# Substitutions in a nanobody against a Fusobacterium DUF1904 family protein

Target, a DUF1904 family protein from Fusobacterium (possibly one domain of it): MPFVKISGISKEKVIEISEDLKNIIVKETETPKERIRVFYDSTVEIFDQKEVTERIMIDIQWLPRPKEMREKVSQAYFSYFEDRGYKNIRIYFEDINKEYYFVKN

Starting nanobody: ELQLVESGGGLVQAGGSLTVSCAASGRAISSYIMGWSRQAPGKERELVAVILRNGNTYYADTVKGRFTISRDNAKNTLYLQMNSLKPEDTAMYYCAASEGDWEEFDYWGQGTQVTVSG

Modelled complex:
């Protein structure tokens, strides 16, 4: 159920790290790995009429979990990216309201 | 089939302590994410504590520092130790188990009533 959308890095990099991003959520929430979906977001931040190339934006939509899980996933993601030389990371969580969430398999 | 039966509820004075238990049968609770939810009259059900398979615990802000979730896998029993109880903690307390998809807990007990007076 977690949808992880990431912008500010290349599509190739997102593909490369996607399993690591999923594994962090598995470790912190015990969500089954097959329920975690990672999306490359090709949007580009514009500031002062220029493309911003130094900000990683991570948007996570998931069914409600304890508030502390957001903090722990955020800290693990911060550490993950900082260890790999990235800076300027922002993470936003949005709870999925299951009254408005429909699935057909 | 996993079955969950709560016990240990009752009447307690504000500032007091109480432990509620959840006896499980049919399957081992070590295979599940376990939690305690509560529902007061006229209120939405609130998830108050969770313990993961790896033993990590998480709490609602309203109970953090006062409540402790724990489990005994050998006895197949989940516990909630409630300290510094307040009248606002008055609710039906439910034991629950999840396979981890977080849509809903998959298994629920019938609940045990905790009433905090004064």
């Amino acid at each position: 159920m977690p949808f992880v959308k990431i912008s500010g890095i290349s599509k190739e990099k997102v593909i490369e790290i996607s399993e690591d991003l999923k594994n962090i959520i598995v470790k912190e929430t015990e969500t089954p790995k097959e329920r975690i979906r990672v999306f490359y977001d090709s949007t580009v931040e514009i500031f002062d009429q220029k493309e911003v190339t130094e900000r990683i934006m991570i948007d996570i939509q998931w069914l409600p979990r304890p508030k502390e899980m957001r903090e722990k996933v955020s800290q693990a993601y911060f550490s993950y990216f900082e260890d790999r030389g990235y800076k300027n990371i922002r993470i936003y969580f949005e709870d999925i309201n299951k009254e408005y969430y429909f699935v057909k398999n | 089939e996993l079955q969950l039966v709560e016990s240990g509820g009752g009447l307690v004075q504000a500032g007091g302590s109480l432990t509620v238990s959840c006896a499980a049968s049919g399957r081992a609770i070590s295979s599940y994410i376990m939690g305690w939810s509560r529902q007061a009259p006229g209120k939405e059900r609130e998830l108050v504590a969770v313990i993961l398979r790896n033993g990590n615990t998480y709490y609602a802000d309203t109970v953090k520092g006062r409540f402790t979730i724990s489990r005994d896998n050998a006895k197949n029993t989940l516990y909630l130790q409630m300290n510094s109880l307040k009248p606002e903690d008055t609710a039906m307390y439910y034991c629950a188990a999840s396979e981890g998809d977080w849509e809903e807990f998959d298994y629920w007990g019938q609940g045990t009533q905790v009433t905090v007076s004064g």

The site centred on two stretches of the target, Glu28 to Arg35 and Leu63 to Lys72, each part loop and part helix, with Lys98 also taking part. The nanobody's CDR2 lay against target Glu30 and the nonpolar side chains of Pro66 and Met69. Its CDR3 shared that nonpolar surface and formed salt bridges with target Arg35 and Lys98. Numbering is sequential along each chain and follows no antibody scheme.

All structures and binding effects here were computed, so they are plausible estimates rather than measurements. Each mutant was built on the best design so far, the incumbent, and compared with it. Substitutions were always in the nanobody.

## 1. Trp102Gln

Versus the incumbent, the Trp102Gln mutant was predicted to be the weaker binder. This CDR3 tryptophan had hydrogen-bonded to the backbone of target Thr29 and rested against Thr31, Arg65, Pro66 and Met69. Glutamine reached only Arg65 and Met69. Nearby CDR3 acids found new salt bridges, but these apparently could not replace the large ring.

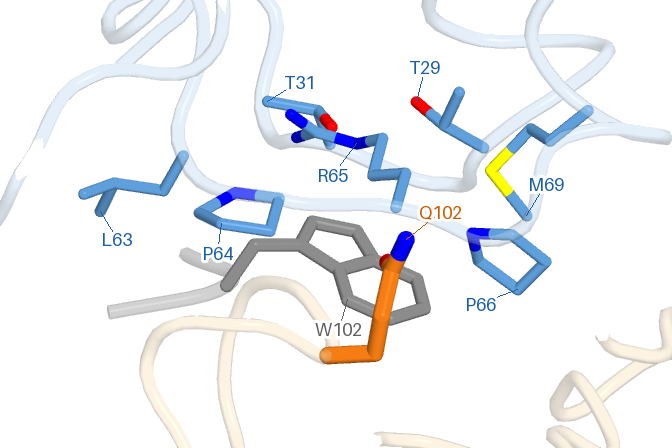
Trp102Gln, with the old side chain in gray, the new one in orange, and target residues including Thr29, Arg65, Pro66 and Met69 in blue. Each close-up shows one of several predicted models, with close polar atoms joined by dashes; the description keeps to bonds found in a majority of the models.

## 2. Arg53Leu and Tyr58Leu

In our computational screen, Arg53Leu with Tyr58Leu was predicted to weaken binding greatly. In CDR2, Arg53 had made a salt bridge and a backbone hydrogen bond to target Glu30. Tyr58 had covered target Pro66, Glu68, Met69 and Lys72 and hydrogen-bonded to the Glu28 backbone. The mutant could not be placed reliably, and neither substitution could be blamed alone.

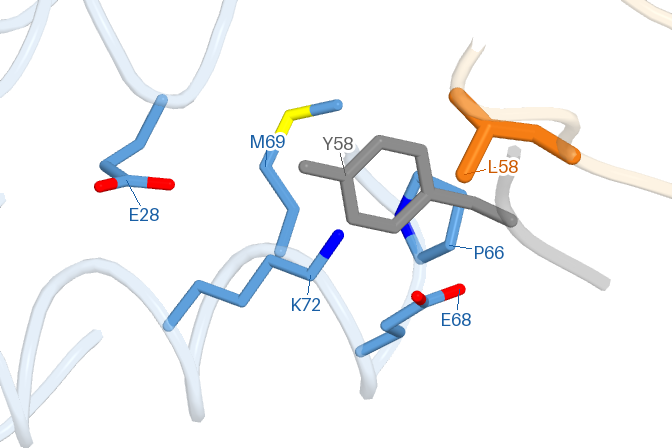
Tyr58Leu beside target Glu28, Pro66, Glu68, Met69 and Lys72.

## 3. Leu52Asp

Our model estimated that Leu52Asp sharply diminished binding. This CDR2 leucine had nestled against target Thr29, Glu30 and Met69. No trustworthy bound structure emerged for aspartate, which presumably removed a nonpolar contact with the methionine while bringing a negative charge close to the glutamate.

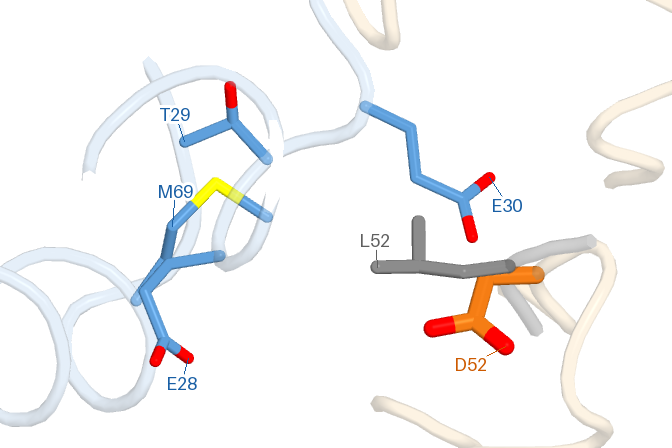
Leu52Asp with target Glu28, Thr29, Glu30 and Met69.

## 4. Asp101Phe

For Asp101Phe, the prediction was that binding held about level. The CDR3 aspartate had formed a salt bridge with target Arg35, whereas phenylalanine leaned on Pro32 and Arg35. Ring packing seemed to be a fair trade for the charge pair, but without a gain the incumbent stayed.

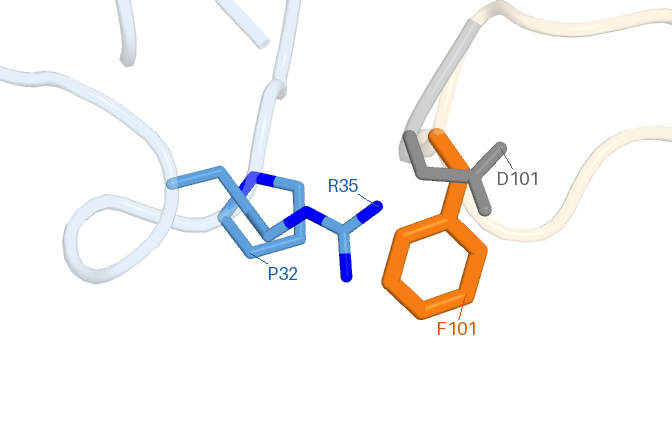
Asp101Phe next to target Pro32 and Arg35.

## 5. Leu52Ser and Arg53Asn

Think of Leu52Ser with Arg53Asn as a large predicted downgrade to binding. Both original side chains had touched target Glu30, with the leucine also reaching Thr29 and Met69. Short polar replacements probably gave up both nonpolar packing and the salt bridge, although the modelled complex was too uncertain to show this.

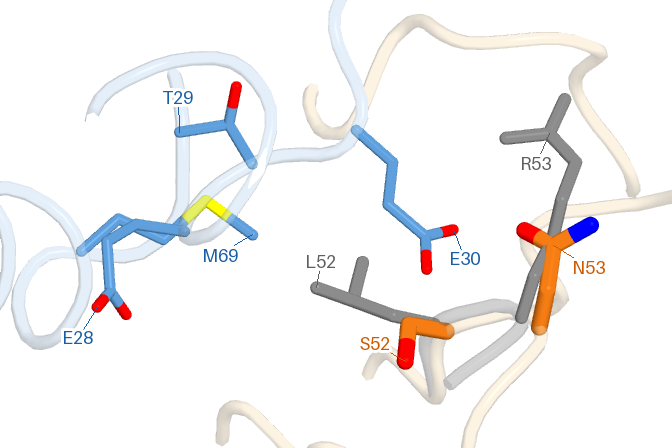
Leu52Ser and Arg53Asn, laid onto the earlier design's pose, near target Glu28, Thr29, Glu30 and Met69.

## 6. Val50Asn

Against the incumbent, Val50Asn was modelled as a roughly equal binder and was not kept. The CDR2 valine had sat against target Pro66, which asparagine only grazed. That particular contact therefore seemed to contribute little.

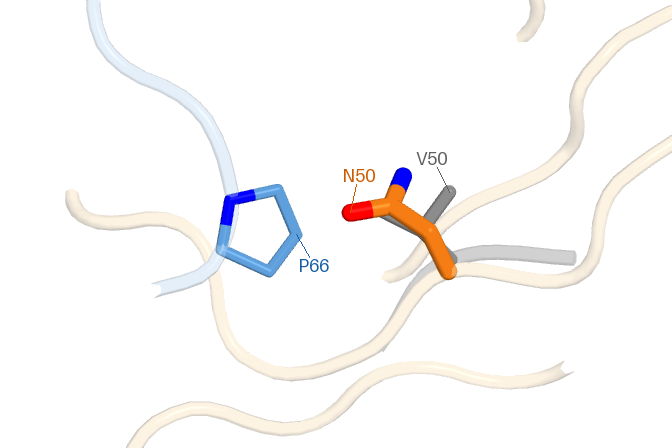
Val50Asn beside target Pro66.

## 7. Leu52Asn

In the screen, Leu52Asn was predicted to weaken binding severely. Leucine's contacts with target Thr29, Glu30 and Met69 gave way to a complex with no dependable arrangement. Asparagine is neutral and close to leucine in size, so charge repulsion was unlikely to be the whole explanation for the aspartate result. The position appeared to need a nonpolar side chain.

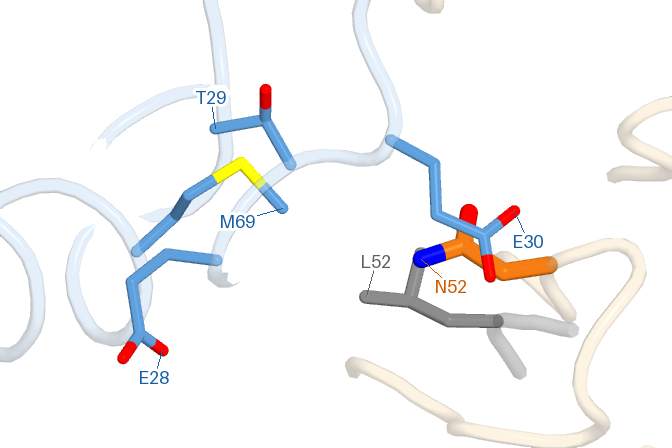
Leu52Asn among target Glu28, Thr29, Glu30 and Met69.

## 8. Gly100Glu and Trp102Met

Our model estimated that Gly100Glu with Trp102Met did not appreciably change binding, and the pair was not carried forward. Gly100 had only brushed target Glu30, Thr31 and Pro32, while glutamate formed a salt bridge with Arg35. Methionine lost tryptophan's contacts with target Thr29 and Thr31 but retained Arg65, Pro66 and Met69. It may have been an adequate nonpolar substitute, or new salt bridges, including one from binder Glu103 to target Arg65, may have offset a loss.

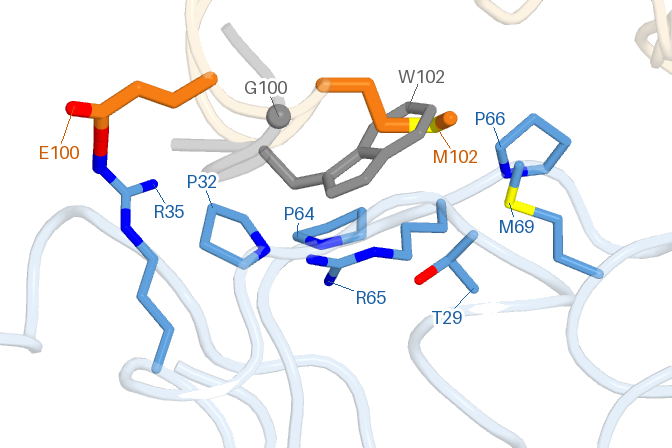
Trp102Met and Gly100Glu with target residues including Arg35, Arg65, Pro66 and Met69.

## 9. Arg53Lys

With Arg53Lys, predicted binding stayed about the same, so arginine remained. Lysine still lay against target Glu30 and kept the backbone hydrogen bond, but the salt bridge disappeared. This suggested that the bridge was dispensable, at least with a long, positive side chain still in place.

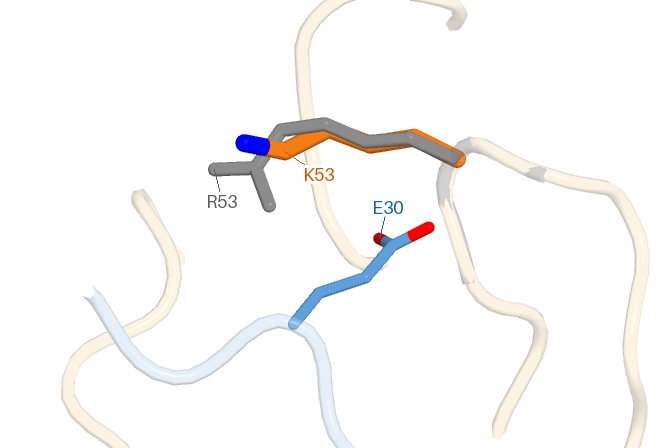
Arg53Lys next to target Glu30.

## 10. Trp102Ser

Trp102Ser amounted to a downgrade in computed binding. Serine hydrogen-bonded to target Arg65 but gave up all of tryptophan's packing and its bond to the Thr29 backbone. As with glutamine, neighbouring CDR3 residues picked up contacts, which seemingly did not make up for the missing nonpolar bulk.

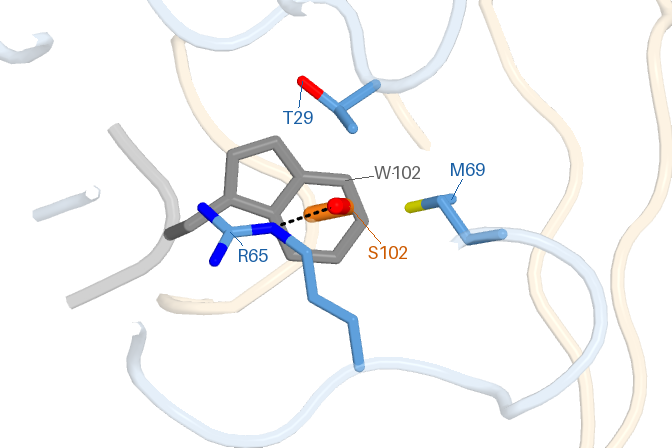
Trp102Ser, with the old binder laid onto the new pose, near target Thr29, Arg65 and Met69.

## 11. Asp101Gly

Versus the incumbent, Asp101Gly was predicted to be the stronger binder, and it became the new incumbent. The salt bridge to target Arg35 was gone, and glycine hardly reached Pro32 or Arg35. Binder Val50 also lost its contact with target Pro66, and binder Tyr59 its backbone hydrogen bond to target Glu68. These losses did not explain the gain. Glycine's backbone freedom may have let CDR3 settle more comfortably, which phenylalanine would not have offered.

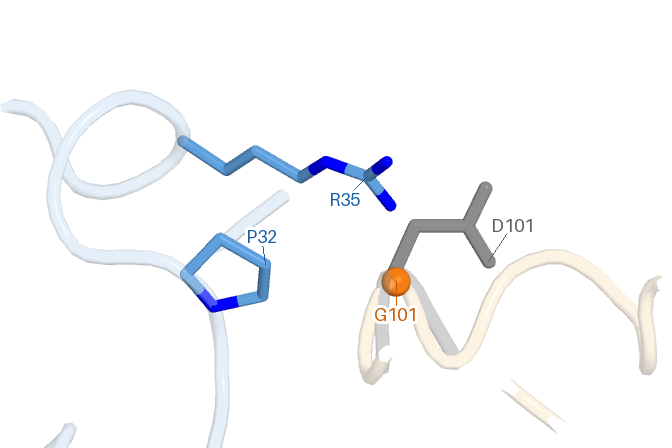
Asp101Gly beside target Pro32 and Arg35.

## 12. Ile33Asn and Trp102His

Our screen predicted that Ile33Asn with Trp102His would weaken binding greatly. Ile33 in CDR1 had rested on target Glu30, and Trp102 had linked the target's Thr29 backbone to Arg65, Pro66 and Met69. The mutant had no credible placement. Making both positions more polar was a likely cause, but their shares could not be separated.

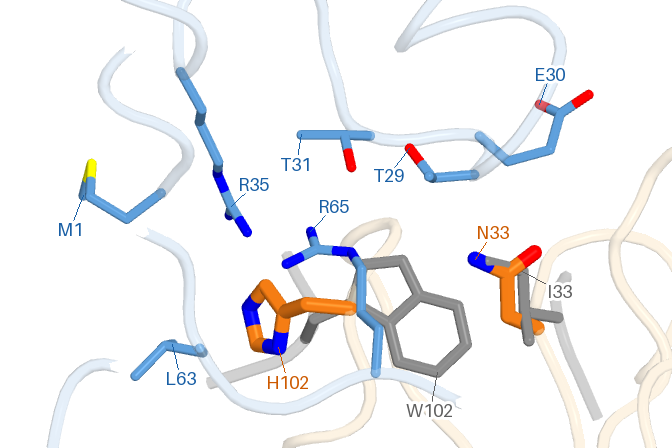
Trp102His and Ile33Asn with target residues including Thr29, Glu30, Thr31 and Arg65.

## 13. Asn54Ser

Our model estimated that Asn54Ser boosted binding, and it joined Gly101 in the incumbent. At this CDR2 position, both residues made the same backbone hydrogen bond to target Glu30, so the contacts offered no explanation. The smaller side chain may simply have suited the loop better.

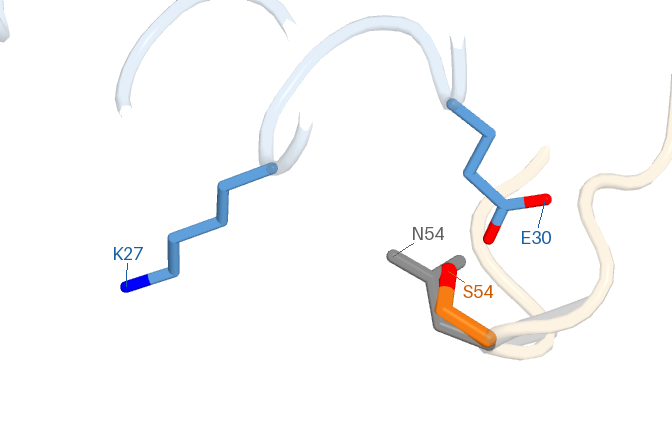
Asn54Ser near target Lys27 and Glu30.

## 14. Tyr58Phe and Phe105Trp

For Tyr58Phe with Phe105Trp, the prediction was that binding improved, and both were carried forward. In the incumbent, Tyr58 no longer showed its hydrogen bond to target Glu28, and phenylalanine covered the same Pro66, Glu68, Met69 and Lys72. Position 105 in CDR3 had no consistent target contact before or after. Shedding an unused hydroxyl or better supporting CDR3 could have helped, but neither substitution was tested alone.

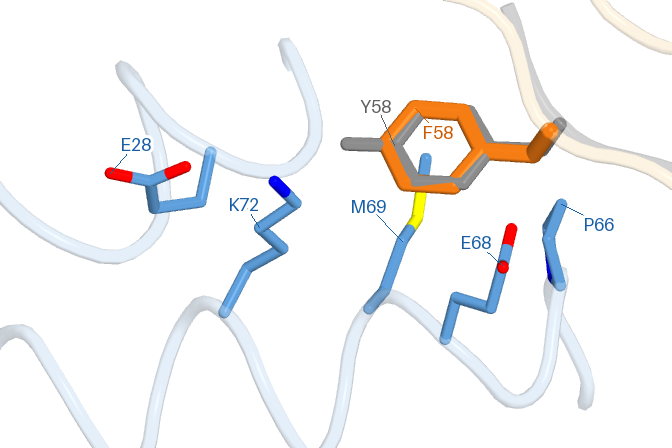
Tyr58Phe with target Glu28, Pro66, Glu68, Met69 and Lys72.

## 15. Ile33Tyr

Think of Ile33Tyr as a major downgrade to predicted binding. Isoleucine had fitted against target Glu30, which tyrosine scarcely touched despite being larger. Binder Glu103 gained a salt bridge to target Arg35 without rescuing the mutant. The ring may have fitted poorly here, though the contact changes alone hardly accounted for so large a drop.

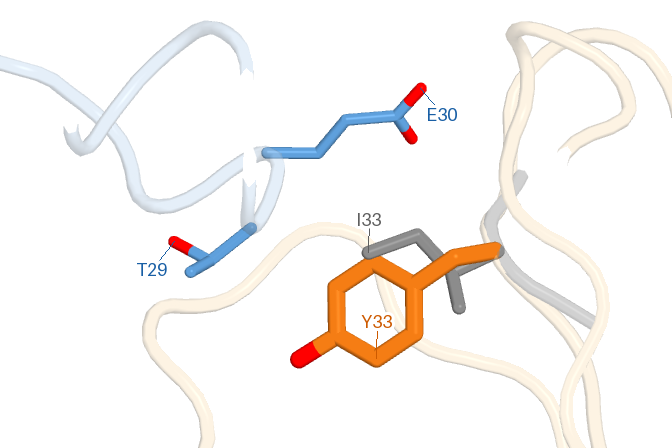
Ile33Tyr beside target Thr29 and Glu30.

## 16. Gly100Phe

Compared with the incumbent, Gly100Phe was expected to be the weaker binder. Glycine had skimmed target Glu30, Thr31 and Pro32, whereas phenylalanine made a backbone hydrogen bond to Arg35. Other contacts appeared too, including a hydrogen bond from binder Glu103 to the backbone of target Met1. These additions left the decline unexplained, though a bulky ring might have strained the loop.

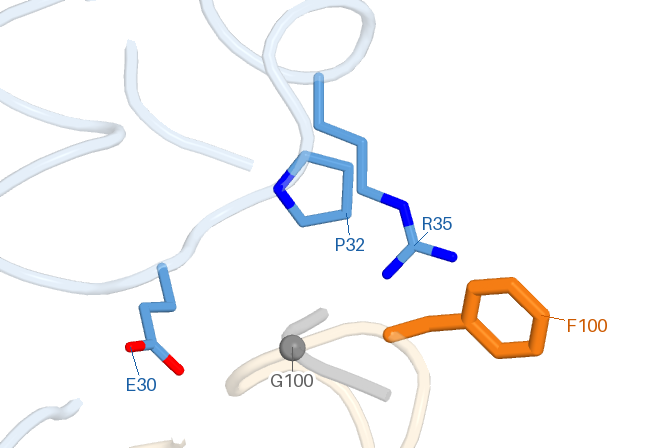
Gly100Phe near target Glu30, Pro32 and Arg35.

## 17. Phe58Met

In our computational screen, Phe58Met was predicted to weaken binding. Methionine met the same target residues, Pro66, Glu68, Met69 and Lys72, and binder Tyr59 regained its backbone hydrogen bond to target Glu68. A flat, rigid ring probably covered this surface better than a flexible chain, consistent with the poor showing of the double mutant containing Leu58.

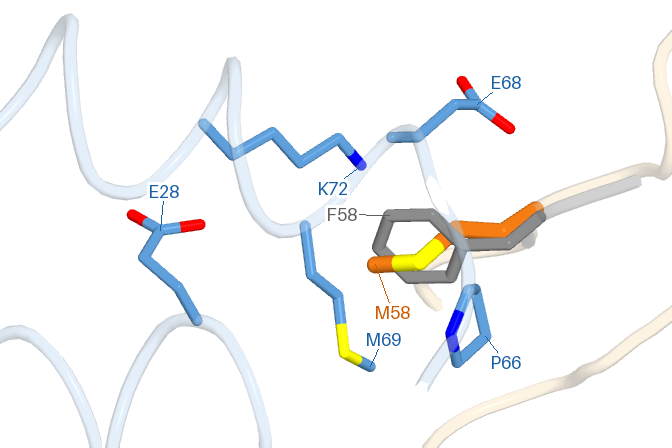
Phe58Met against target Glu28, Pro66, Glu68, Met69 and Lys72.

## 18. Leu52Lys

Our model estimated that Leu52Lys diminished binding drastically. In the incumbent, leucine had contacted target Glu30 and Met69, and with lysine no convincing complex emerged. A positive charge might look attractive beside a glutamate, but partly burying it means stripping away water, and the nonpolar contact presumably mattered more.

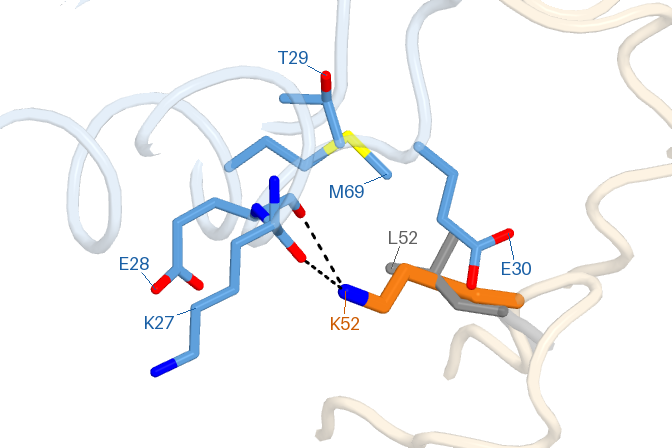
Leu52Lys with target Lys27, Glu28, Thr29, Glu30 and Met69.

## The resulting design and what the target wants

The best design was mutant 14, which carried Asn54Ser, Tyr58Phe, Asp101Gly and Phe105Trp. It was predicted to bind far better than the starting nanobody, and its interface was modelled with confidence.

Final nanobody: ELQLVESGGGLVQAGGSLTVSCAASGRAISSYIMGWSRQAPGKERELVAVILRSGNTFYADTVKGRFTISRDNAKNTLYLQMNSLKPEDTAMYYCAASEGGWEEWDYWGQGTQVTVSG

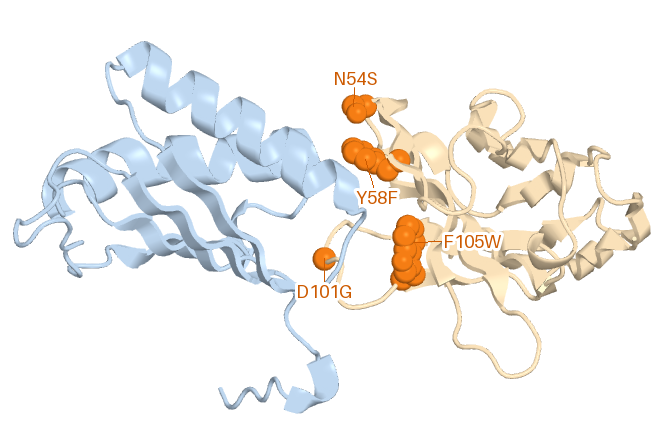
The whole final complex, with the target in pale blue, the binder in pale orange and the side chains that differ from the start as orange spheres.

The predictions favored nonpolar coverage of the surface around target Pro66 and Met69, supplied by binder positions 52, 58 and 102. That meant leucine at 52, an aromatic ring at 58 and a large hydrophobic residue at 102. Tryptophan there also bonded to the target's Thr29 backbone, while methionine was tolerated in its only test, alongside Gly100Glu.

Around target Glu30, they favored a binder with isoleucine at 33, arginine or lysine at 53, and serine at 54, the latter two positions supplying backbone hydrogen bonds. In CDR3, glycine did best at 101, and nothing tried improved on glycine at 100. Salt bridges from binder Lys64 to target Glu68 and from binder Glu104 to target Lys98 remained, though neither binder residue was varied.

The predictions argued against polar or charged residues at 52, smaller polar residues at 102, losing the ring at 58, and adding bulky rings at 33 or 100. On the whole, they favored preserving the nonpolar fit over collecting extra salt bridges.